# Mutations at the interface between a minibinder and a fungal SSCRP protein

The target was an SSCRP protein from Sordariomycetes, possibly a single domain of it. Its binding site consisted of strands and neighbouring loops, and the binder was a helical miniprotein of 75 residues.

Target sequence: MHFTSSIAQAILCLSVTVNASIAIGNQIREGKSHFNVAWVEGVSPCQGDVEIALESSKLCNQNFQLNGESYYLVGCTDPNTGYAQKPQRLRRVKDNSLYGTCAPVSKKTINCKGSTHDVVKRYICG

Starting binder sequence: QEMTSEQERELLRLIREREREARKALAAAGLLPADATPEDFAKFLDKNPAANNAFFDTPPSESLPEPFMKIVRAQ

Backbone model:
């Protein structure tokens, strides 16, 4: 049945999913240490961010947990300049598999009413 | 200067398309298999920091970055 084959092909194509995007950024917190953070795109970082490392620390190769799974960033190129804070890829800790590629986005300050910090978005990975 | 969520998603799509073209170029140069996966490309970049930097230092565009292609051709 040609009709049945076409439907099966469409269903299989729809089951191939792209990973949800993960945003990377930094906290703004007056008078306190600022962390680099991650959150799931579409979820507010004001309550949904997780800490990766202090802004003064290396961003890449630091494990962080988001929604019960651990990740790390790779491809930071120069620890002594802004390039060292330019993650290129996101990998899963469990098997080192590629989660997705990172892209720098226009810096966007997310004002967090009722939170201890605001968040600046800097990258998306997916 | 701020990007919308839709513009950010389009940026990721453009990078993925550029990655597909890079895999084709590397395969044509014999540096990856013809059926190279995104993981194969990622591993190539992990082993080749100069190629990684050349690929990602240029904003996404219609074509592969010339510094990246110089490295591919030099192989």
């Amino acid at each position: 049945m040609h009709f049945t084959s076409s439907i099966a092909q469409a269903i299989l194509c729809l089951s191939v999913t792209v990973n949800a995007s993960i945003a990377i950024g930094n906290q703004i917190r007056e008078g306190k240490s600022h962390f680099n953070v991650a959150w799931v795109e579409g979820v507010s970082p004001c309550q949904g961010d997780v800490e990766i490392a202090l802004e003064s620390s290396k961003l890449c190769n630091q494990n962080f947990q988001l929604n019960g799974e651990s990740y790390y960033l790779v491809g930071c190129t120069d620890p002594n300049t802004g390039y060292a804070q330019k993650p290129q890829r996101l990998r899963r800790v469990k098997d080192n598999s590629l989660y997705g590629t990172c892209a720098p986005v226009s810096k966007k300050t997310i004002n967090c009413k009722g939170s201890t910090h605001d968040v600046v978005k800097r990258y998306i990975c997916g | 200067q701020e990007m919308t969520s839709e513009q950010e998603r389009e940026l990721l799509r453009l990078i993925r398309e550029r990655e597909r073209e890079a895999r084709k170029a590397l395969a044509a140069a014999g540096l990856l298999p013809a059926d190279a996966t995104p993981e194969d490309f990622a591993k190539f970049l992990d082993k080749n920091p100069a190629a990684n930097n050349a690929f990602f230092d240029t904003p996404p565009s219609e074509s592969l970055p010339e510094p990246f292609m110089k490295i591919v051709r030099a192989q």

Nothing was measured in a laboratory: all structures were computed, and each effect was judged from the predicted interface. Every round applied mutations to the current lead, the best design up to that point.

## The second helix and surrounding positions

Round 1 put glutamine in place of binder Asp46, and predicted affinity fell sharply relative to the starting design. Asp46 had formed salt bridges with target Arg89 and Arg91, whereas the variant had no reliable bound structure. Glutamine can form hydrogen bonds but is uncharged, which suggested that these arginines needed a negative partner.

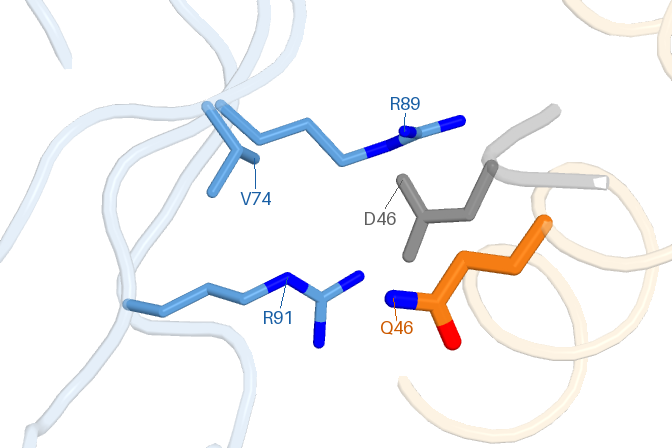
Glutamine in place of binder Asp46 near target Val74, Arg89 and Arg91, with the old side chain gray, the new one orange and target residues blue. These views use one predicted model apiece and draw its polar contacts as dashes; the discussion ignores those that don't recur across predictions.

Round 2 placed leucine at binder Ile15 and Ala22, aspartate at Glu39 and glutamate at Lys70, and the binder was predicted to bind more readily. The shorter Asp39 kept the salt bridge to target Arg91 and lay against Leu98 instead of hydrogen bonding to its backbone. Leu15 retained target Ala103 but left Thr101, as did binder Glu19. Positions 22 and 70 made no lasting contact. No single mutation could be credited, and all four entered the new lead.

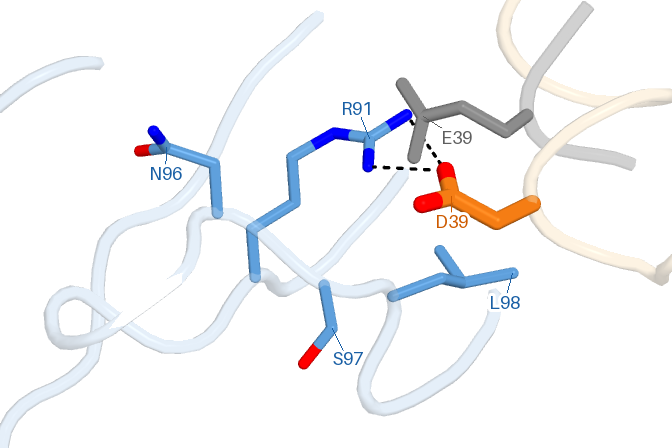
Aspartate in place of binder Glu39, with target Arg91, Asn96, Ser97 and Leu98.

## The loops and third helix

In round 3, phenylalanine in place of binder Glu2, isoleucine in place of Ala36 and aspartate in place of Pro38 seemed to hurt predicted binding badly. Glu2 had rested on target Lys108, Pro38 had grazed Leu98, and Ala36 had no regular partner. The variant could not be placed confidently, and these sparse contacts did not explain why.

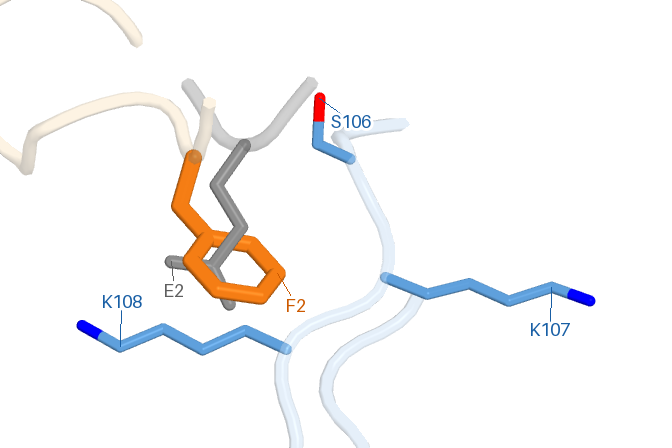
Phenylalanine in place of binder Glu2, with target Ser106, Lys107 and Lys108.

Round 4 tested leucine in place of binder Ala54, which strengthened predicted binding. Neither side chain touched the target consistently, so contacts offered no explanation. The larger leucine may have improved packing within the binder around its third helix. Leu54 was carried forward.

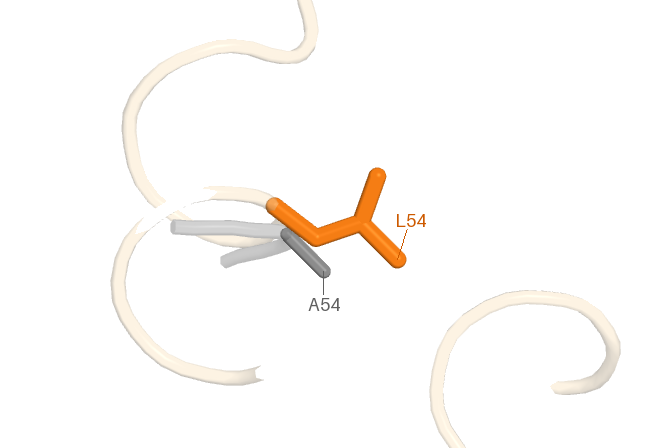
Leucine in place of binder Ala54, with no target residue near enough to be drawn.

## The first helix and the aromatic contact

The round 5 binder, bearing asparagine in place of Glu2, glutamine in place of Leu12, serine in place of Arg16 and tryptophan in place of Phe56, greatly underperformed the current lead in the prediction. No dependable complex emerged. Leu12 had packed against target Ile124 and Cys125, and Phe56 against Gln88, Arg89 and Thr101, while Glu2 met Lys108 and Arg16 only brushed Gly126. Making one hydrophobic contact polar while enlarging another was a plausible but unisolated cause.

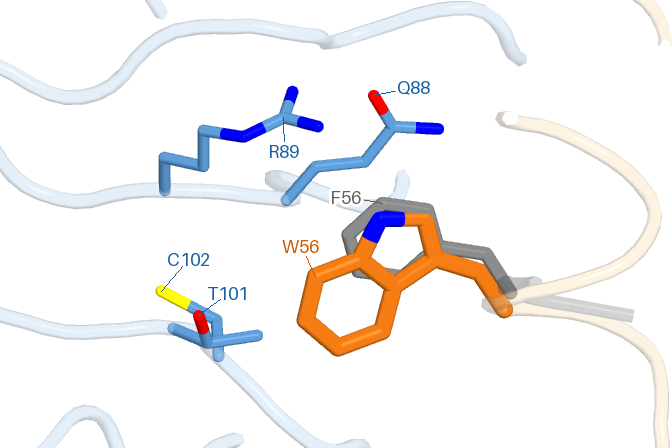
Tryptophan in place of binder Phe56, overlaid on the earlier design's pose, with target Gln88, Arg89, Thr101 and Cys102.

Round 6 introduced glutamine at binder Glu8, tyrosine at Phe56 and glutamate at Pro67, and computed affinity decreased steeply. Gln8 kept its packing and escaped the like charge of target Glu41, but traded salt bridges with Lys108 and Lys121 for a hydrogen bond to Lys121. Tyr56 preserved the ring's contacts and added a hydrogen bond to target Arg89, while position 67 stayed off the interface. Binder Met3 lost its backbone hydrogen bond to Lys108, and Leu15 gained contact with Thr101. The lost charge pairs may have outweighed the gains, although any of the mutations could have contributed.

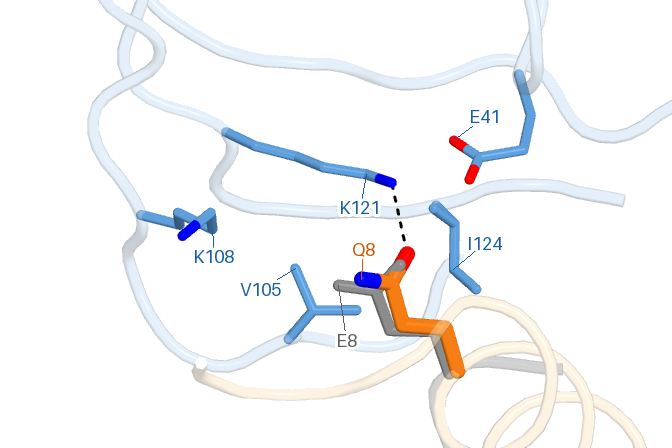
Glutamine in place of binder Glu8, with target Glu41, Val105, Lys108, Lys121 and Ile124.

With threonine in place of Glu8, histidine in place of Leu12 and glutamine in place of Arg16, the round 7 binder was expected to bind far less readily. Its position on the target was uncertain. The mutations removed both the carboxylate serving target Lys108 and Lys121 and the leucine covering Ile124, either of which probably mattered more than the marginal contact of Arg16.

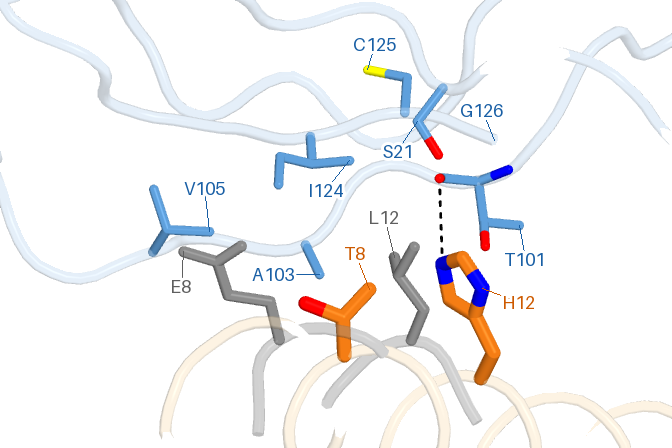
Threonine and histidine in place of binder Glu8 and Leu12, with target Ser21, Thr101, Ala103, Val105, Ile124, Cys125 and Gly126.

In round 8, phenylalanine in place of binder Leu15 appeared to hurt modelled binding. The ring lay on target Ala103 as leucine had, and binder Leu11 now packed there too. Contacts alone did not account for the decline, though a rigid ring may have fitted this spot less well than an aliphatic chain.

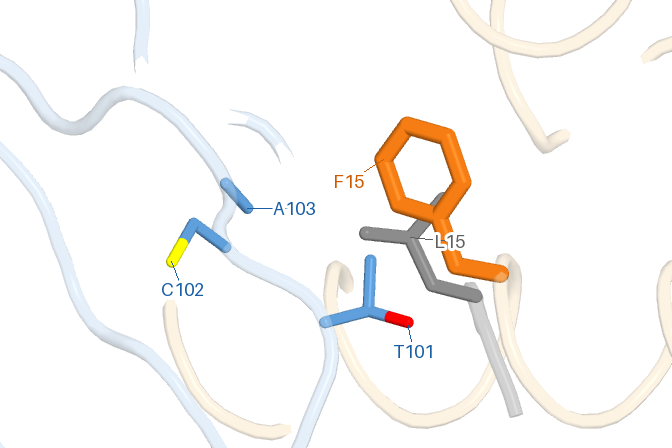
Phenylalanine in place of binder Leu15, with target Thr101, Cys102 and Ala103.

## The amino-terminal edge and outlying positions

Round 9 put tyrosine in place of binder Glu2, which left predicted binding about as it was, and the lead was retained. Both side chains rested on target Lys108, so this contact apparently did not require a charge. Tolerance of one aromatic ring also hinted that phenylalanine at this position had not been the main problem in round 3.

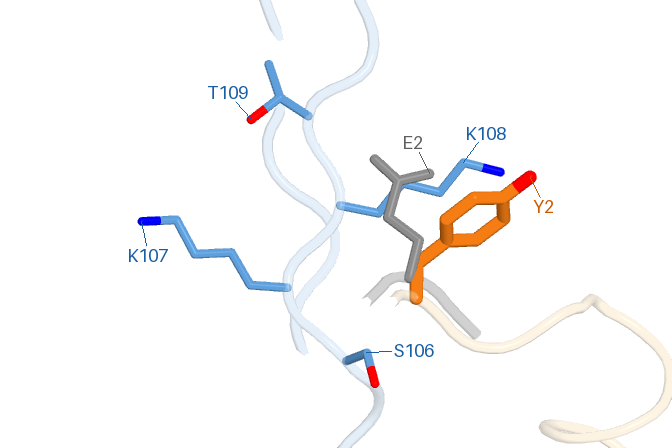
Tyrosine in place of binder Glu2, with target Ser106, Lys107, Lys108 and Thr109.

The round 10 binder, carrying aspartate in place of both Ser5 and Glu66 and isoleucine in place of Leu64, was predicted to outperform the current lead. Ser5 had only skimmed target Glu41 and Lys108, whereas Asp5 formed a salt bridge with Lys108 despite the nearby negative charge of Glu41. Binder Met3 gained a backbone hydrogen bond to Ser106, and Glu8 stopped packing on Ile124. Positions 64 and 66 remained out of steady contact. The new salt bridge was the likeliest explanation, though it was not tested alone, and all three mutations were kept.

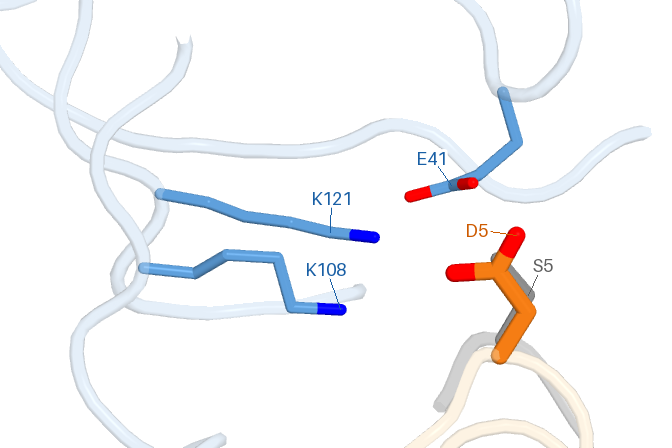
Aspartate in place of binder Ser5, with target Glu41, Lys108 and Lys121.

## The surface around target Arg89

Round 11 tested isoleucine in place of binder Phe56, and predicted affinity dropped far below that of the current lead. Phe56 had spanned target Gln88 and Thr101, but Ile56 met Gln88 and Thr77. The first helix's contacts also changed: Leu15 moved from target Ala103 to Thr101, Leu11 packed on Ala103, and Glu8 regained Ile124. Hydrophobicity alone seemed insufficient at position 56, where the shape and reach of the phenyl ring probably counted.

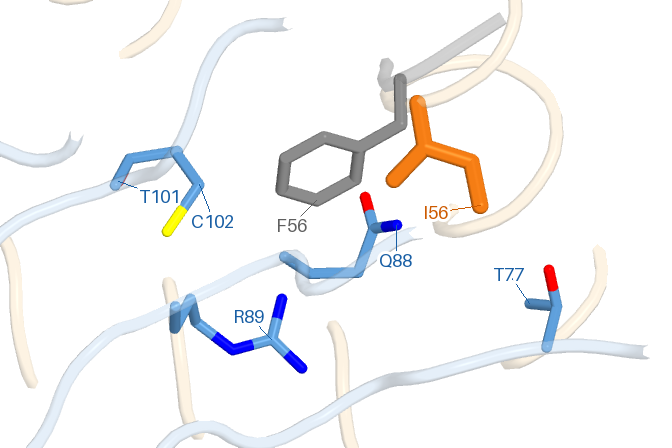
Isoleucine in place of binder Phe56, with target Thr77, Gln88, Arg89, Thr101 and Cys102.

Given tryptophan in place of Asp39 in round 12, the binder was predicted to bind much less readily. Asp39 had paired with target Arg91 and packed against Leu98, and the variant yielded no trustworthy complex. Both acidic residues had been accommodated here, so lost charge, added bulk or both were likely responsible.

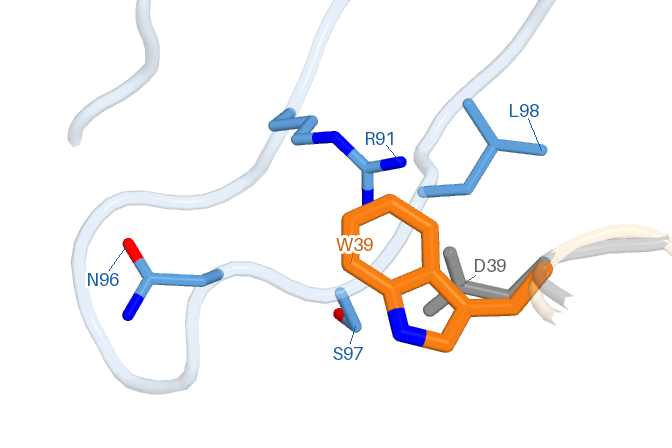
Tryptophan in place of binder Asp39, overlaid on the earlier design's pose, with target Arg91, Asn96, Ser97 and Leu98.

Round 13 combined methionine in place of binder Leu12, asparagine in place of both Asp39 and Phe56, and tyrosine in place of Asp46, which seemed to damage predicted binding severely. The binding mode was unresolved. The mutations removed the acids facing target Arg91 and Arg89 and the ring on Gln88 and Thr101, and altered the contact with Ile124. Single replacements at positions 39, 46 and 56 had each been costly, consistent with this result.

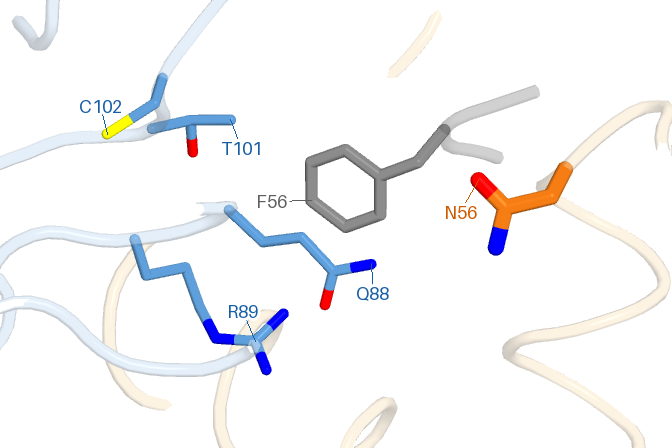
Asparagine in place of binder Phe56, overlaid on the earlier design's pose, with target Gln88, Arg89, Thr101 and Cys102.

## The first helix and its neighbours

In round 14, asparagine at binder Leu12, methionine at Pro38, phenylalanine at Ala42 and aspartate at Lys43 greatly weakened modelled binding. No bound arrangement was predicted with confidence. Leu12 had covered target Ile124 and Ala42 had sat against Arg89, while Pro38 and Lys43 were only in glancing contact with Leu98 and Arg91, respectively. A polar residue at position 12 or crowding at position 42 could each have explained the loss.

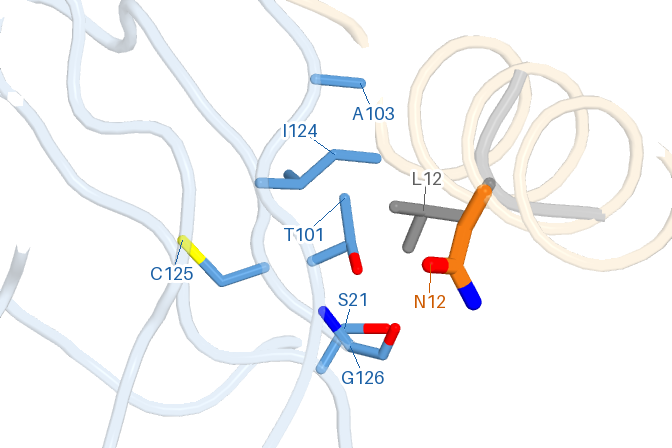
Asparagine in place of binder Leu12, overlaid on the earlier design's pose, with target Ser21, Thr101, Ala103, Ile124, Cys125 and Gly126.

The round 15 binder, with alanine in place of Gln1, tyrosine in place of Arg9 and methionine in place of Leu11, fell short of the current lead in predicted binding. All three original residues had been marginal to the interface. Ala1 made a backbone hydrogen bond to target Ser106, Tyr9 packed against and hydrogen bonded to Glu41, and Met11 just reached Ala103. These added contacts brought no net benefit and left the decline unexplained.

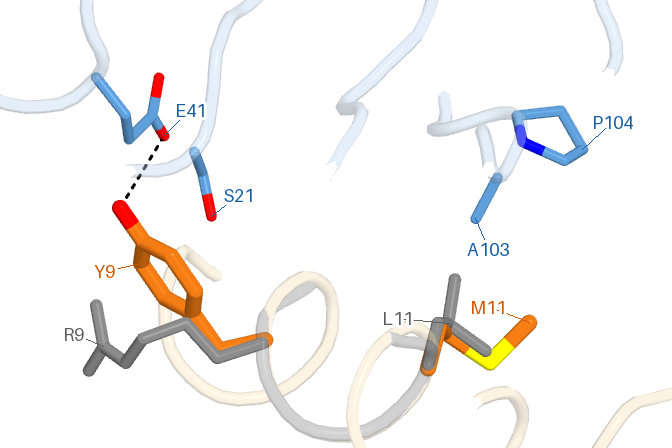
Tyrosine and methionine in place of binder Arg9 and Leu11, with target Ser21, Glu41, Ala103 and Pro104.

Round 16 placed aspartate at binder Glu8, methionine at Leu12, phenylalanine at Asn52 and tyrosine at Phe56, and computed affinity decreased sharply. The variant had no convincing placement. Phenylalanine could not supply the hydrogen bonds that Asn52 had made to target Gln88 and Arg89, and the shorter Asp8 may not have reached both Lys108 and Lys121. The contacts at positions 12 and 56 were altered at the same time, so the causes could not be separated.

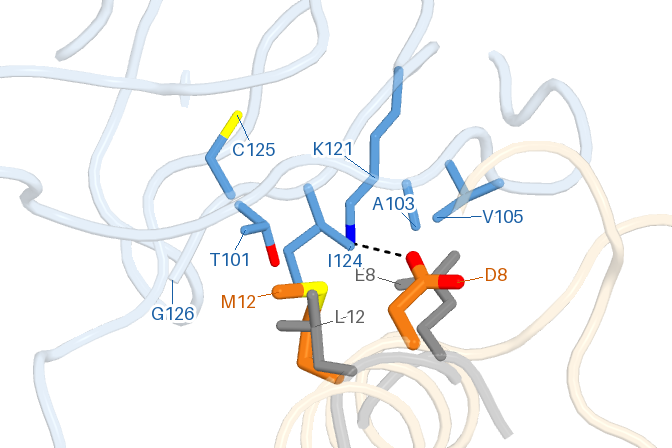
Aspartate and methionine in place of binder Glu8 and Leu12, with target Thr101, Ala103, Val105, Lys121, Ile124, Cys125 and Gly126.

## The resulting interface

The best design was the round 10 lead, which combined the mutations of rounds 2, 4 and 10. Its modelled interface was confident, and its predicted binding was far better than that of the starting design.

Final binder sequence: QEMTDEQERELLRLLRERERELRKALAAAGLLPADATPDDFAKFLDKNPAANNLFFDTPPSESIPDPFMEIVRAQ

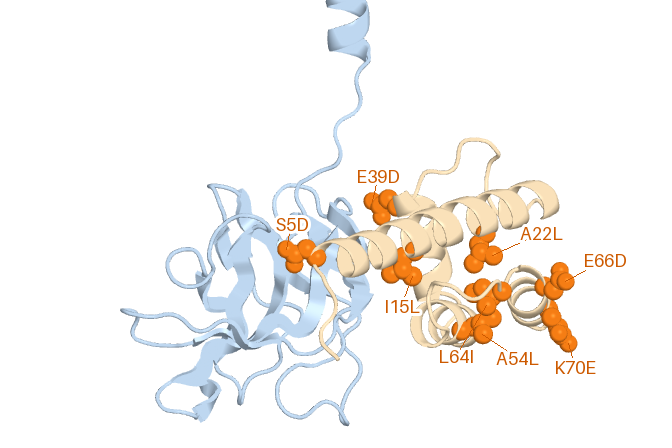
The final complex, with the target pale blue, the binder pale orange and side chains that differ from the start as orange spheres.

The predictions favored acidic binder residues facing two basic patches on the target. Asp39 and Asp46 paired with target Arg91 and Arg89, and a single uncharged replacement at either position was very costly. Asp5 and Glu8 both engaged target Lys108, with Glu8 also reaching Lys121, although the evidence for these two came only from combined mutations.

For packing, the predictions favored binder Phe56 on target Gln88 and Thr101, Leu15 on Ala103, and Leu12 on Ile124, the last never varied alone. Binder Asn52 supplied hydrogen bonds to Gln88 and Arg89, the small Ala42 sat against Arg89, and the Met3 backbone bonded to Ser106 and Lys108. Leucine was preferred to alanine at position 54 without contacting the target, and position 2 tolerated tyrosine.

The changes to avoid, according to the predictions, were neutralizing the interface acids, replacing Phe56 with isoleucine and putting phenylalanine at position 15. Replacing Leu12 also looked risky, and additional hydrogen bonds were no guarantee of stronger predicted binding.